# Design review: a minibinder for 2,4-dihydroxyhept-2-ene-1,7-dioic acid aldolase

The target is 2,4-dihydroxyhept-2-ene-1,7-dioic acid aldolase from Rhodobacterales.

Target sequence: MHSQLHDTGTFSTTHASRYLQQLCKHFGHKTEVQYDETAGTISLLMGPAQLRATDDQLEAVISAADAEGLSKARHIIDKHLERFAFREGFKAMDWQGPLPE

Starting binder sequence: LSRFFYNFLHAMRLLEEDPDGFDEWLLEDIAQAFRALIREEPGNARVYRREFRRFRRLRRRWRRHMRRNGPRPPW

Predicted structure:
């Protein structure tokens, strides 16, 4: 029986839906993805990432079997947003820290 | 100079360092943002147009890289 670790990151932006769709479209060439303008799921190697966009926030909930996997998932999200959100000078989401479930 | 301009310079550094992390539609998004910056800040347009020319050279280099190392289009 495997427990999954989770982390939640947030990014305050008025362009959250755009970034959600850019992330999902980019990963749709590499893995299984399902999304619309406000929500998306990306099947990352270490576990699913769930995205939600409101008018003023992009939220990402990542999961992995261990802390190393979670760290890699955070890096994947942050690194891609650094490119997509270049206008805003994005460096990293505000990650809450691992939350076991 | 605008904070947005420094953000574009950072994006160009990322393009040079990791071309595989970019694709055509992201490069077009960057180009449109540069064009908007030039329109919105005409007092700095000479500097911005110079860097936009550098961006276009980097994009051509990126396209050559992708042709050599990426999958061919199916059409």
């Amino acid at each position: 029986m495997h427990s999954q670790l989770h982390d939640t990151g947030t990014f305050s932006t008025t362009h959250a839906s755009r970034y959600l769709q850019q992330l999902c479209k980019h990963f749709g060439h590499k893995t299984e993805v399902q999304y619309d303008e406000t929500a998306g799921t990306i099947s990352l190697l270490m576990g699913p990432a769930q995205l939600r966009a409101t008018d003023d926030q992009l939220e990402a909930v990542i999961s992995a079997a261990d802390a190393e996997g979670l760290s890699k998932a955070r890096h994947i999200i942050d690194k891609h947003l650094e490119r997509f959100a270049f206008r805003e000078g994005f460096k990293a989401m505000d990650w809450q820290g691992p939350l076991p479930e | 100079l605008s904070r947005f301009f420094y953000n574009f310079l950072h994006a160009m550094r990322l393009l040079e360092e990791d071309p595989d992390g970019f694709d055509e539609w992201l490069l077009e998004d960057i180009a449109q943002a540069f064009r908007a910056l030039i329109r919105e800040e005409p007092g700095n347009a000479r500097v911005y147009r110079r860097e936009f020319r550098r961006f276009r050279r980097l994009r051509r280099r990126w396209r050559r890289h992708m042709r050599r190392n990426g999958p061919r289009p199916p059409w």

All structures here are predictions, and every effect comes from comparing computed interfaces, not from measurement.

## Round 1: Trp25Glu, Ala36Glu and Pro74Ser

With Trp25Glu, Ala36Glu and Pro74Ser together, the design is expected to be a stronger binder than the start. In the binder's second helix, Trp25 rests against target Gln22, whereas Glu25 forms a salt bridge with target Lys25. Position 36, in the same helix, and position 74, in the C-terminal loop, make no consistent contact before or after. The new charge pair is a plausible cause, though no edit is tested alone. All three enter the parent sequence, on which the next round builds.

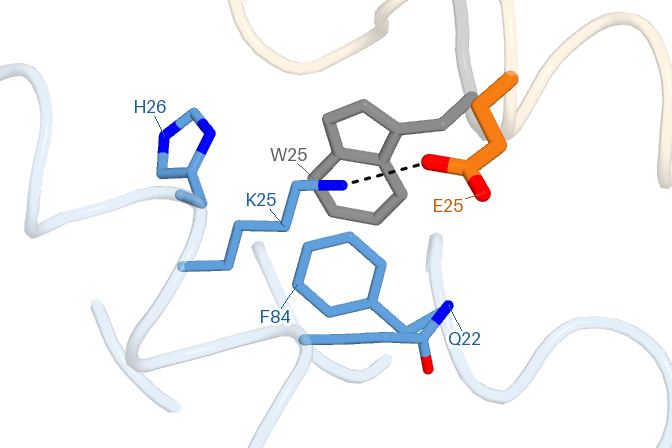
Trp25Glu, with the old side chain in gray, the new one in orange, and target Gln22, Lys25, His26 and Phe84 in blue. Here and below, any dashes link polar atoms that lie close in one sampled model; the text goes by what most predictions agree on, which may be fewer bonds.

## Round 2: Phe22Asp

Phe22Asp is expected to give a weaker binder than the parent sequence. Phe22, in the loop between the binder's first two helices, lies against target Arg83. Aspartate makes a salt bridge with that arginine, while binder Asp18 gains a backbone hydrogen bond to it and binder Glu36 pairs with target Arg87. These polar gains apparently fail to replace an aromatic surface against the arginine, so Phe22 stays.

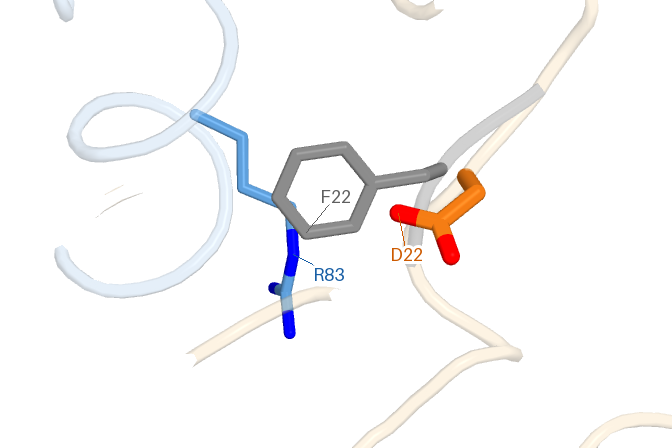
Phe22Asp beside target Arg83.

## Round 3: Asn7Gln, Leu14Tyr and Gly21Tyr

Combining Asn7Gln, Leu14Tyr and Gly21Tyr is expected to make a far weaker binder. In the parent sequence, Asn7 of the first helix hydrogen-bonds to the backbone of target Arg87, and Leu14 lies against target Glu82 and Arg83. Gly21, in the following loop, makes a backbone hydrogen bond with target Arg83. The variant cannot be placed reliably on the target. Three larger side chains may crowd a close fit, but their effects cannot be separated, and none is kept.

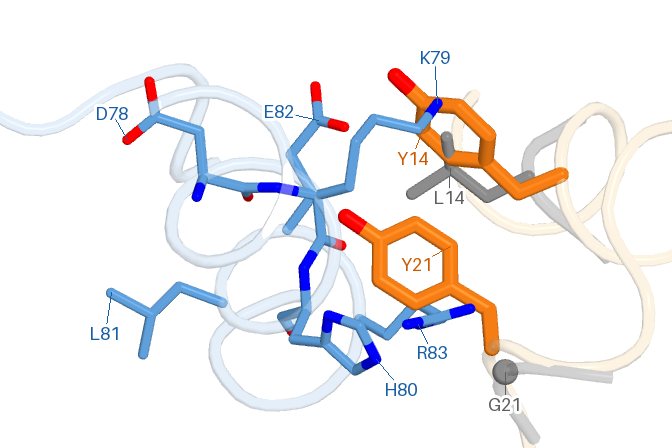
Gly21Tyr and Leu14Tyr laid onto the parent's pose, near target Lys79, Glu82 and Arg83.

## Round 4: Leu14Lys

A weaker binder is expected from Leu14Lys. The first-helix leucine covers parts of target Glu82 and Arg83, while lysine forms a salt bridge with Glu82. Binder Trp75 also gains contact with target Ile76. As in round 2, nonpolar contact with these long charged side chains seems worth more than an added charge pair. The parent sequence keeps Leu14.

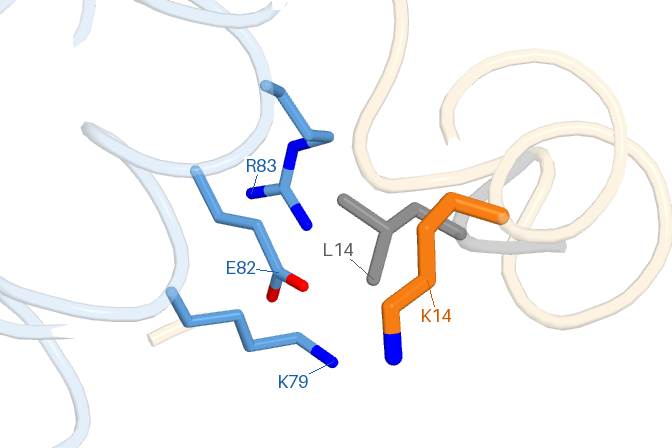
Leu14Lys with target Lys79, Glu82 and Arg83.

## Round 5: Phe4Leu

The Phe4Leu variant is expected to be a stronger binder. Near the start of the binder's first helix, phenylalanine only grazes target Arg87, but leucine settles against it. The smaller, branched side chain probably fits along the arginine more easily than a rigid ring does. Leu4 joins the parent sequence.

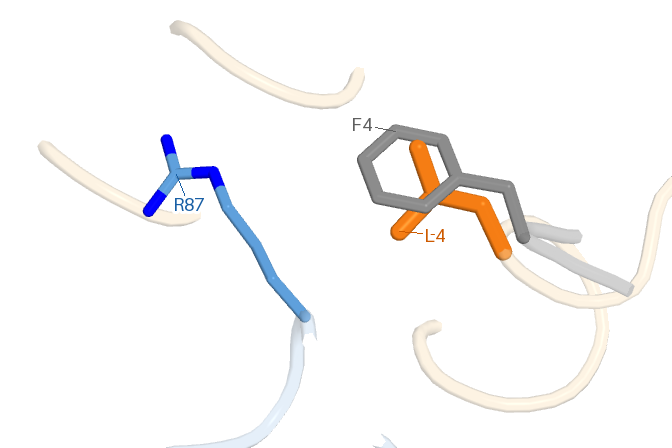
Phe4Leu beside target Arg87.

## Round 6: His10Gln

His10Gln is expected to yield a weaker binder. At this first-helix position, both side chains hydrogen-bond to target Glu82 and Lys91, so the local contacts do not explain the difference. Elsewhere, binder Ser74 loses a backbone hydrogen bond with target His80. Histidine's ring may hold its polar atoms in place better than flexible glutamine can. His10 is retained.

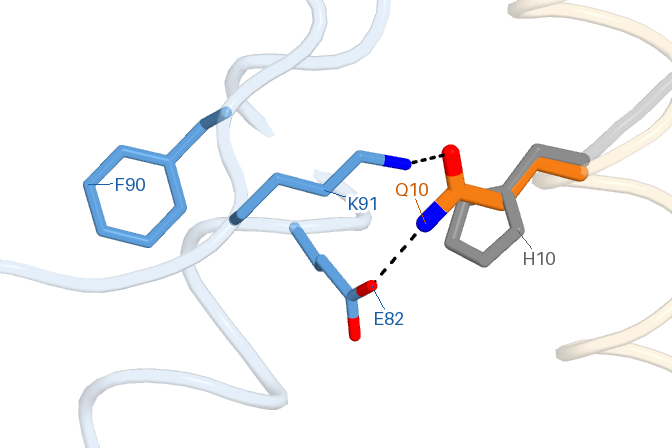
His10Gln with target Glu82, Phe90 and Lys91.

## Round 7: Ile30Arg

With Ile30Arg, the design is expected to be a much weaker binder. Ile30, in the binder's second helix, sits against target Phe86, and the arginine variant has no dependable bound arrangement. A long, charged side chain is probably hard to accommodate among the nonpolar groups around that ring. The edit is dropped.

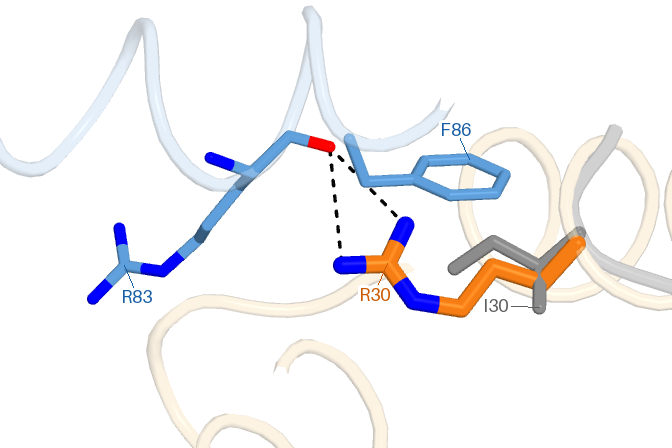
Ile30Arg near target Arg83 and Phe86.

## Round 8: Pro73Phe

Pro73Phe is expected to give a stronger binder. In the binder's C-terminal loop, proline touches only target Lys30, whereas phenylalanine also reaches His26 and Phe27 on the same target helix. This broader aromatic contact likely outweighs the loss of a salt bridge between binder Asp18 and target Lys79. Phe73 is carried forward.

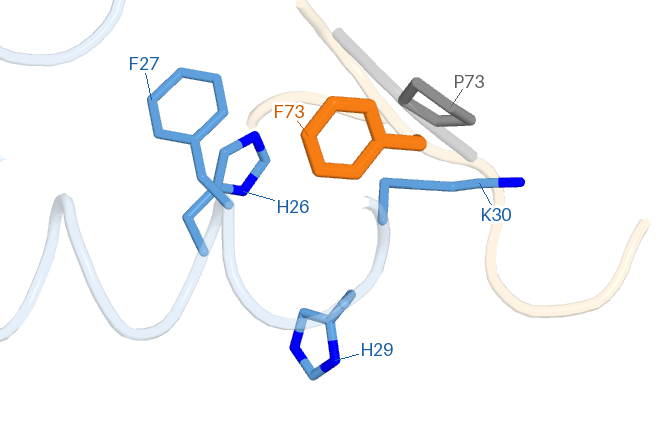
Pro73Phe with target His26, Phe27, His29 and Lys30.

## Round 9: Asp29Glu

Asp29Glu is expected to leave binding about unchanged. Asp29, in the binder's second helix, touches target Phe86 and makes both a backbone hydrogen bond and a salt bridge with target Arg87. The longer glutamate keeps that bridge and gives up the other two contacts, adding a bridge to target Arg18 and a hydrogen bond to target Gln22. The exchange appears even, and the parent sequence keeps Asp29.

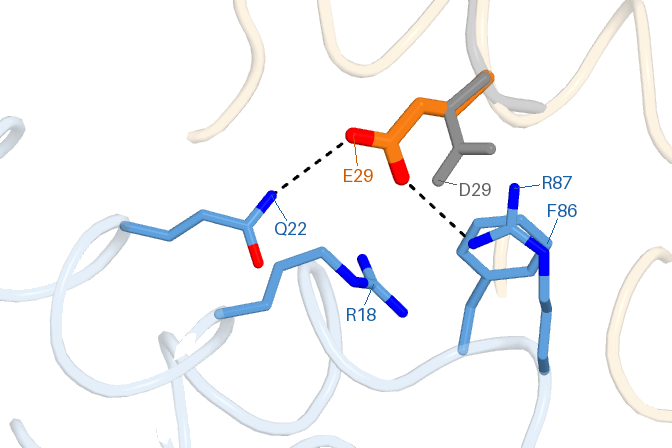
Asp29Glu among target Arg18, Gln22, Phe86 and Arg87.

## Round 10: Trp75Phe

The Trp75Phe variant is expected to be a weaker binder. Trp75, the binder's last residue, nestles against target Phe27, Lys30, Thr31, Leu44 and Leu45 and makes a backbone hydrogen bond with target Lys79. Phenylalanine merely brushes Lys30. Its neighbors lose contacts too: binder Phe73 leaves target Phe27, and binder Ser74 loses hydrogen bonds with target His26 and Lys79. This suggests that the large indole ring anchors the end of the loop, and Trp75 stays.

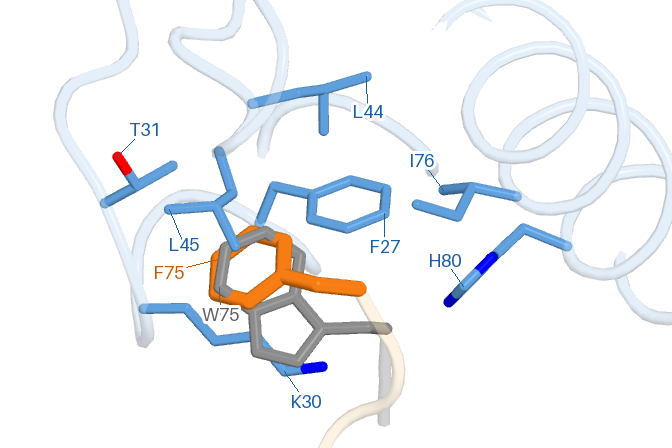
Trp75Phe with target Phe27, Lys30, Thr31, Leu44 and Leu45.

## Round 11: His10Arg

His10Arg is expected to make a weaker binder. Arginine replaces the first-helix histidine's hydrogen bonds with a salt bridge to target Glu82, but it also lies against target Lys91, bringing two positive charges close. Repulsion may offset the bridge. Together with round 6, this points to a preference for a compact side chain able to hydrogen-bond to both partners. His10 remains.

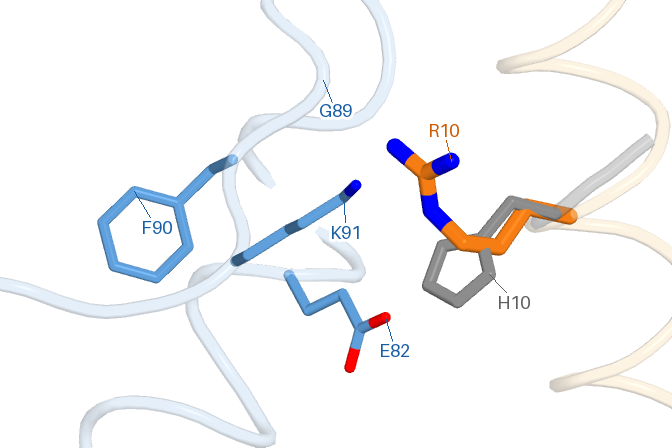
His10Arg with target Glu82, Gly89, Phe90 and Lys91.

## Round 12: Asp29Met

After Asp29Met, the design is expected to be a weaker binder. Methionine only skims target Gln22, Phe86 and Arg87, losing aspartate's polar bonds without gaining firm packing. Binder Ala11 gains contact with target Phe86 and binder Glu36 pairs with target Arg87, but these apparently do not compensate. The edit is not kept.

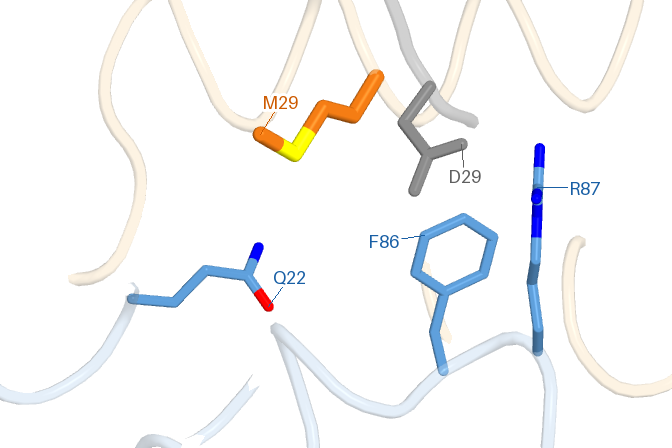
Asp29Met near target Gln22, Phe86 and Arg87.

## Round 13: Asp29Trp

Asp29Trp is expected to produce a far weaker binder. Tryptophan leaves target Phe86 and Arg87 to lie against target Arg18 and hydrogen-bond to the backbone of target Phe84. Binder Asn7 and Ala11 gain contact with target Phe86, and binder Ala33 with target Arg87. The contacts alone do not explain so large a drop, though a bulky ring may disturb how the second helix sits. Asp29 stays.

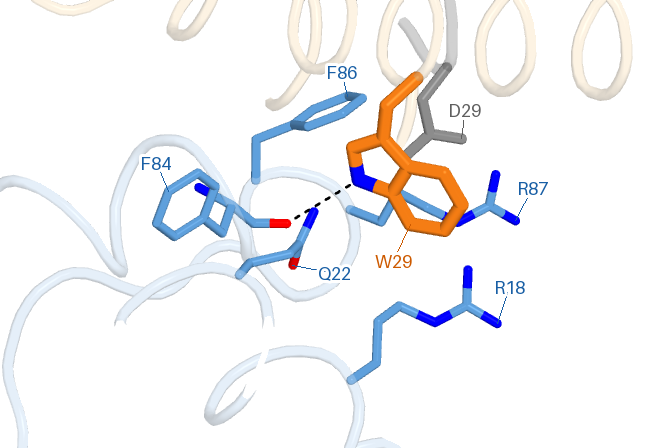
Asp29Trp among target Arg18, Gln22, Phe84, Phe86 and Arg87.

## Round 14: Leu26Ile, Asp29Glu and Trp75Val

With Leu26Ile, Asp29Glu and Trp75Val together, a much weaker binder is expected. In the second helix, Ile26 keeps leucine's contacts with target Arg83 and Phe84 but loses Phe86, and Glu29 pairs only with target Arg18. Val75 makes no lasting contact. Binder Phe8 also leaves target Phe86 and binder Phe73 leaves target His26 and Phe27, while binder Asn7 gains target Gly89.

Asp29Glu alone is neutral and shrinking Trp75 is unfavorable in round 10, so valine is a likely contributor, but its share cannot be separated from the others. All three edits are dropped.

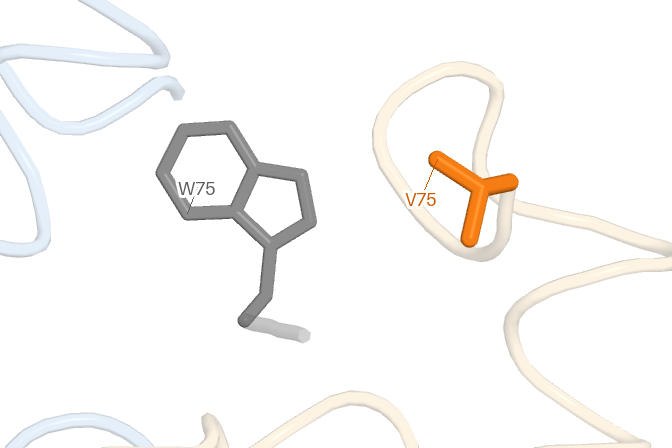
Trp75Val, with the old binder laid onto the new pose and no target residue close enough to draw.

## Round 15: Ala33Asp

The Ala33Asp variant is expected to be a far weaker binder. Ala33, in the second helix, places its methyl group against target Phe86. Aspartate instead touches and pairs with target Arg87, which loses its salt bridge to binder Asp29. Although binder Ala11 gains contact with Phe86, a charge at the edge of this nonpolar cluster is probably costly. The parent sequence keeps Ala33.

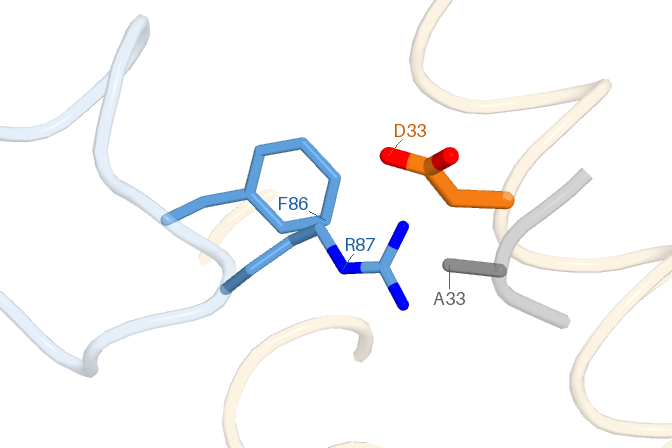
Ala33Asp beside target Phe86 and Arg87.

## Round 16: Phe8Ile

Phe8Ile is expected to make a stronger binder. Both side chains reach target Phe86 from the first helix. With isoleucine, binder Ala11 also meets that ring, and binder Glu36 forms a salt bridge with target Arg87. The smaller side chain may allow a snugger fit, although the same two gains appear with Asp29Met and cannot explain the outcome by themselves. Ile8 enters the parent sequence.

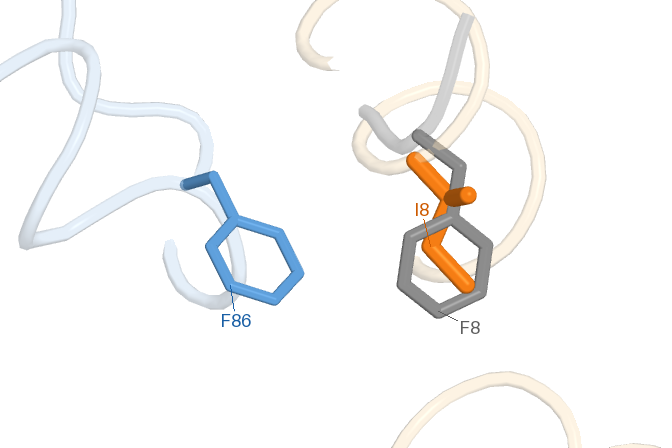
Phe8Ile beside target Phe86.

## Round 17: Asp29Ser

With Asp29Ser, the design is expected to bind about as well as the parent sequence. Serine still touches target Phe86 but loses both bonds to target Arg87. Binder Gly21 gains a backbone hydrogen bond with target Arg83, and binder Glu25 loses its bridge to target Lys25. The charge at position 29 thus seems dispensable, provided the side chain is polar and not bulky. Asp29 is retained.

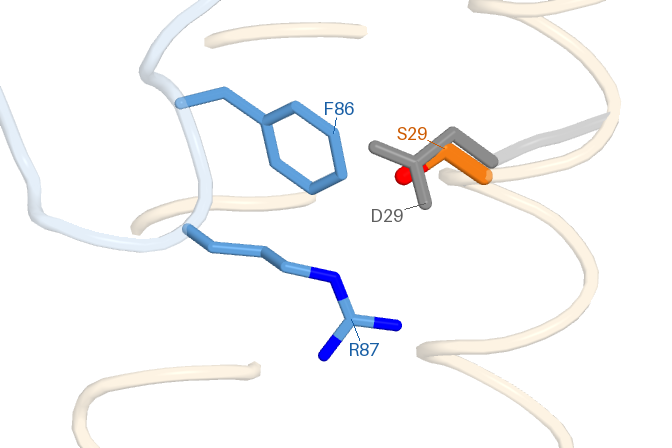
Asp29Ser with target Phe86 and Arg87.

## The design with Phe4Leu, Phe8Ile, Trp25Glu, Ala36Glu, Pro73Phe and Pro74Ser

The best design overall comes from round 16 and carries these six edits. It is expected to be a far stronger binder than the start, and its interface is predicted with confidence.

Final binder sequence: LSRLFYNILHAMRLLEEDPDGFDEELLEDIAQAFRELIREEPGNARVYRREFRRFRRLRRRWRRHMRRNGPRFSW

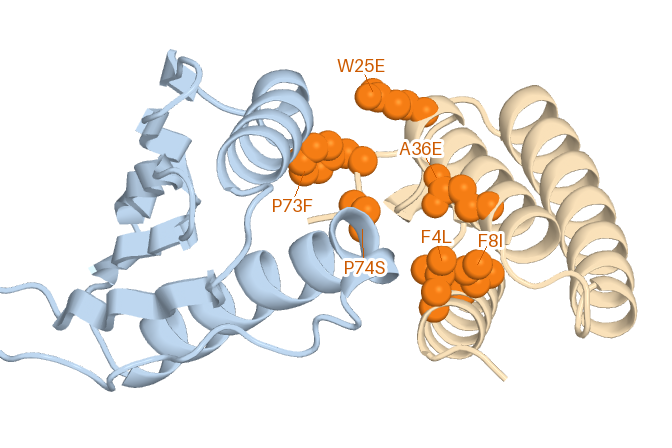
The whole final complex, with the target in pale blue, the binder in pale orange and the side chains that differ from the start as orange spheres.

## What the predictions favor for this target

The predictions favor a nonpolar cradle around target Phe86, formed by binder Ile8, Ala11, Leu26, Ile30 and Ala33, with Leu4 against target Arg87. Branched aliphatic side chains do better than phenylalanine at positions 4 and 8. A second patch, around target His26, Phe27, Lys30 and Leu44, favors large aromatics: phenylalanine at binder position 73 and tryptophan at 75.

Target Glu82 and Arg83 favor nonpolar cover from binder Leu14 and Phe22, while histidine is the best residue tried at position 10 for linking target Glu82 and Lys91. Binder position 29 accepts aspartate, glutamate or serine. Binder Asn7, Asp18, Glu25 and Glu36 add polar contacts whose individual value is untested.

The predictions argue against arginine at binder position 30, aspartate at 33, large hydrophobic side chains at 29 and smaller ones at 75. They also disfavor trading nonpolar packing for a salt bridge at positions 14 and 22, even with an opposite charge on the target within reach.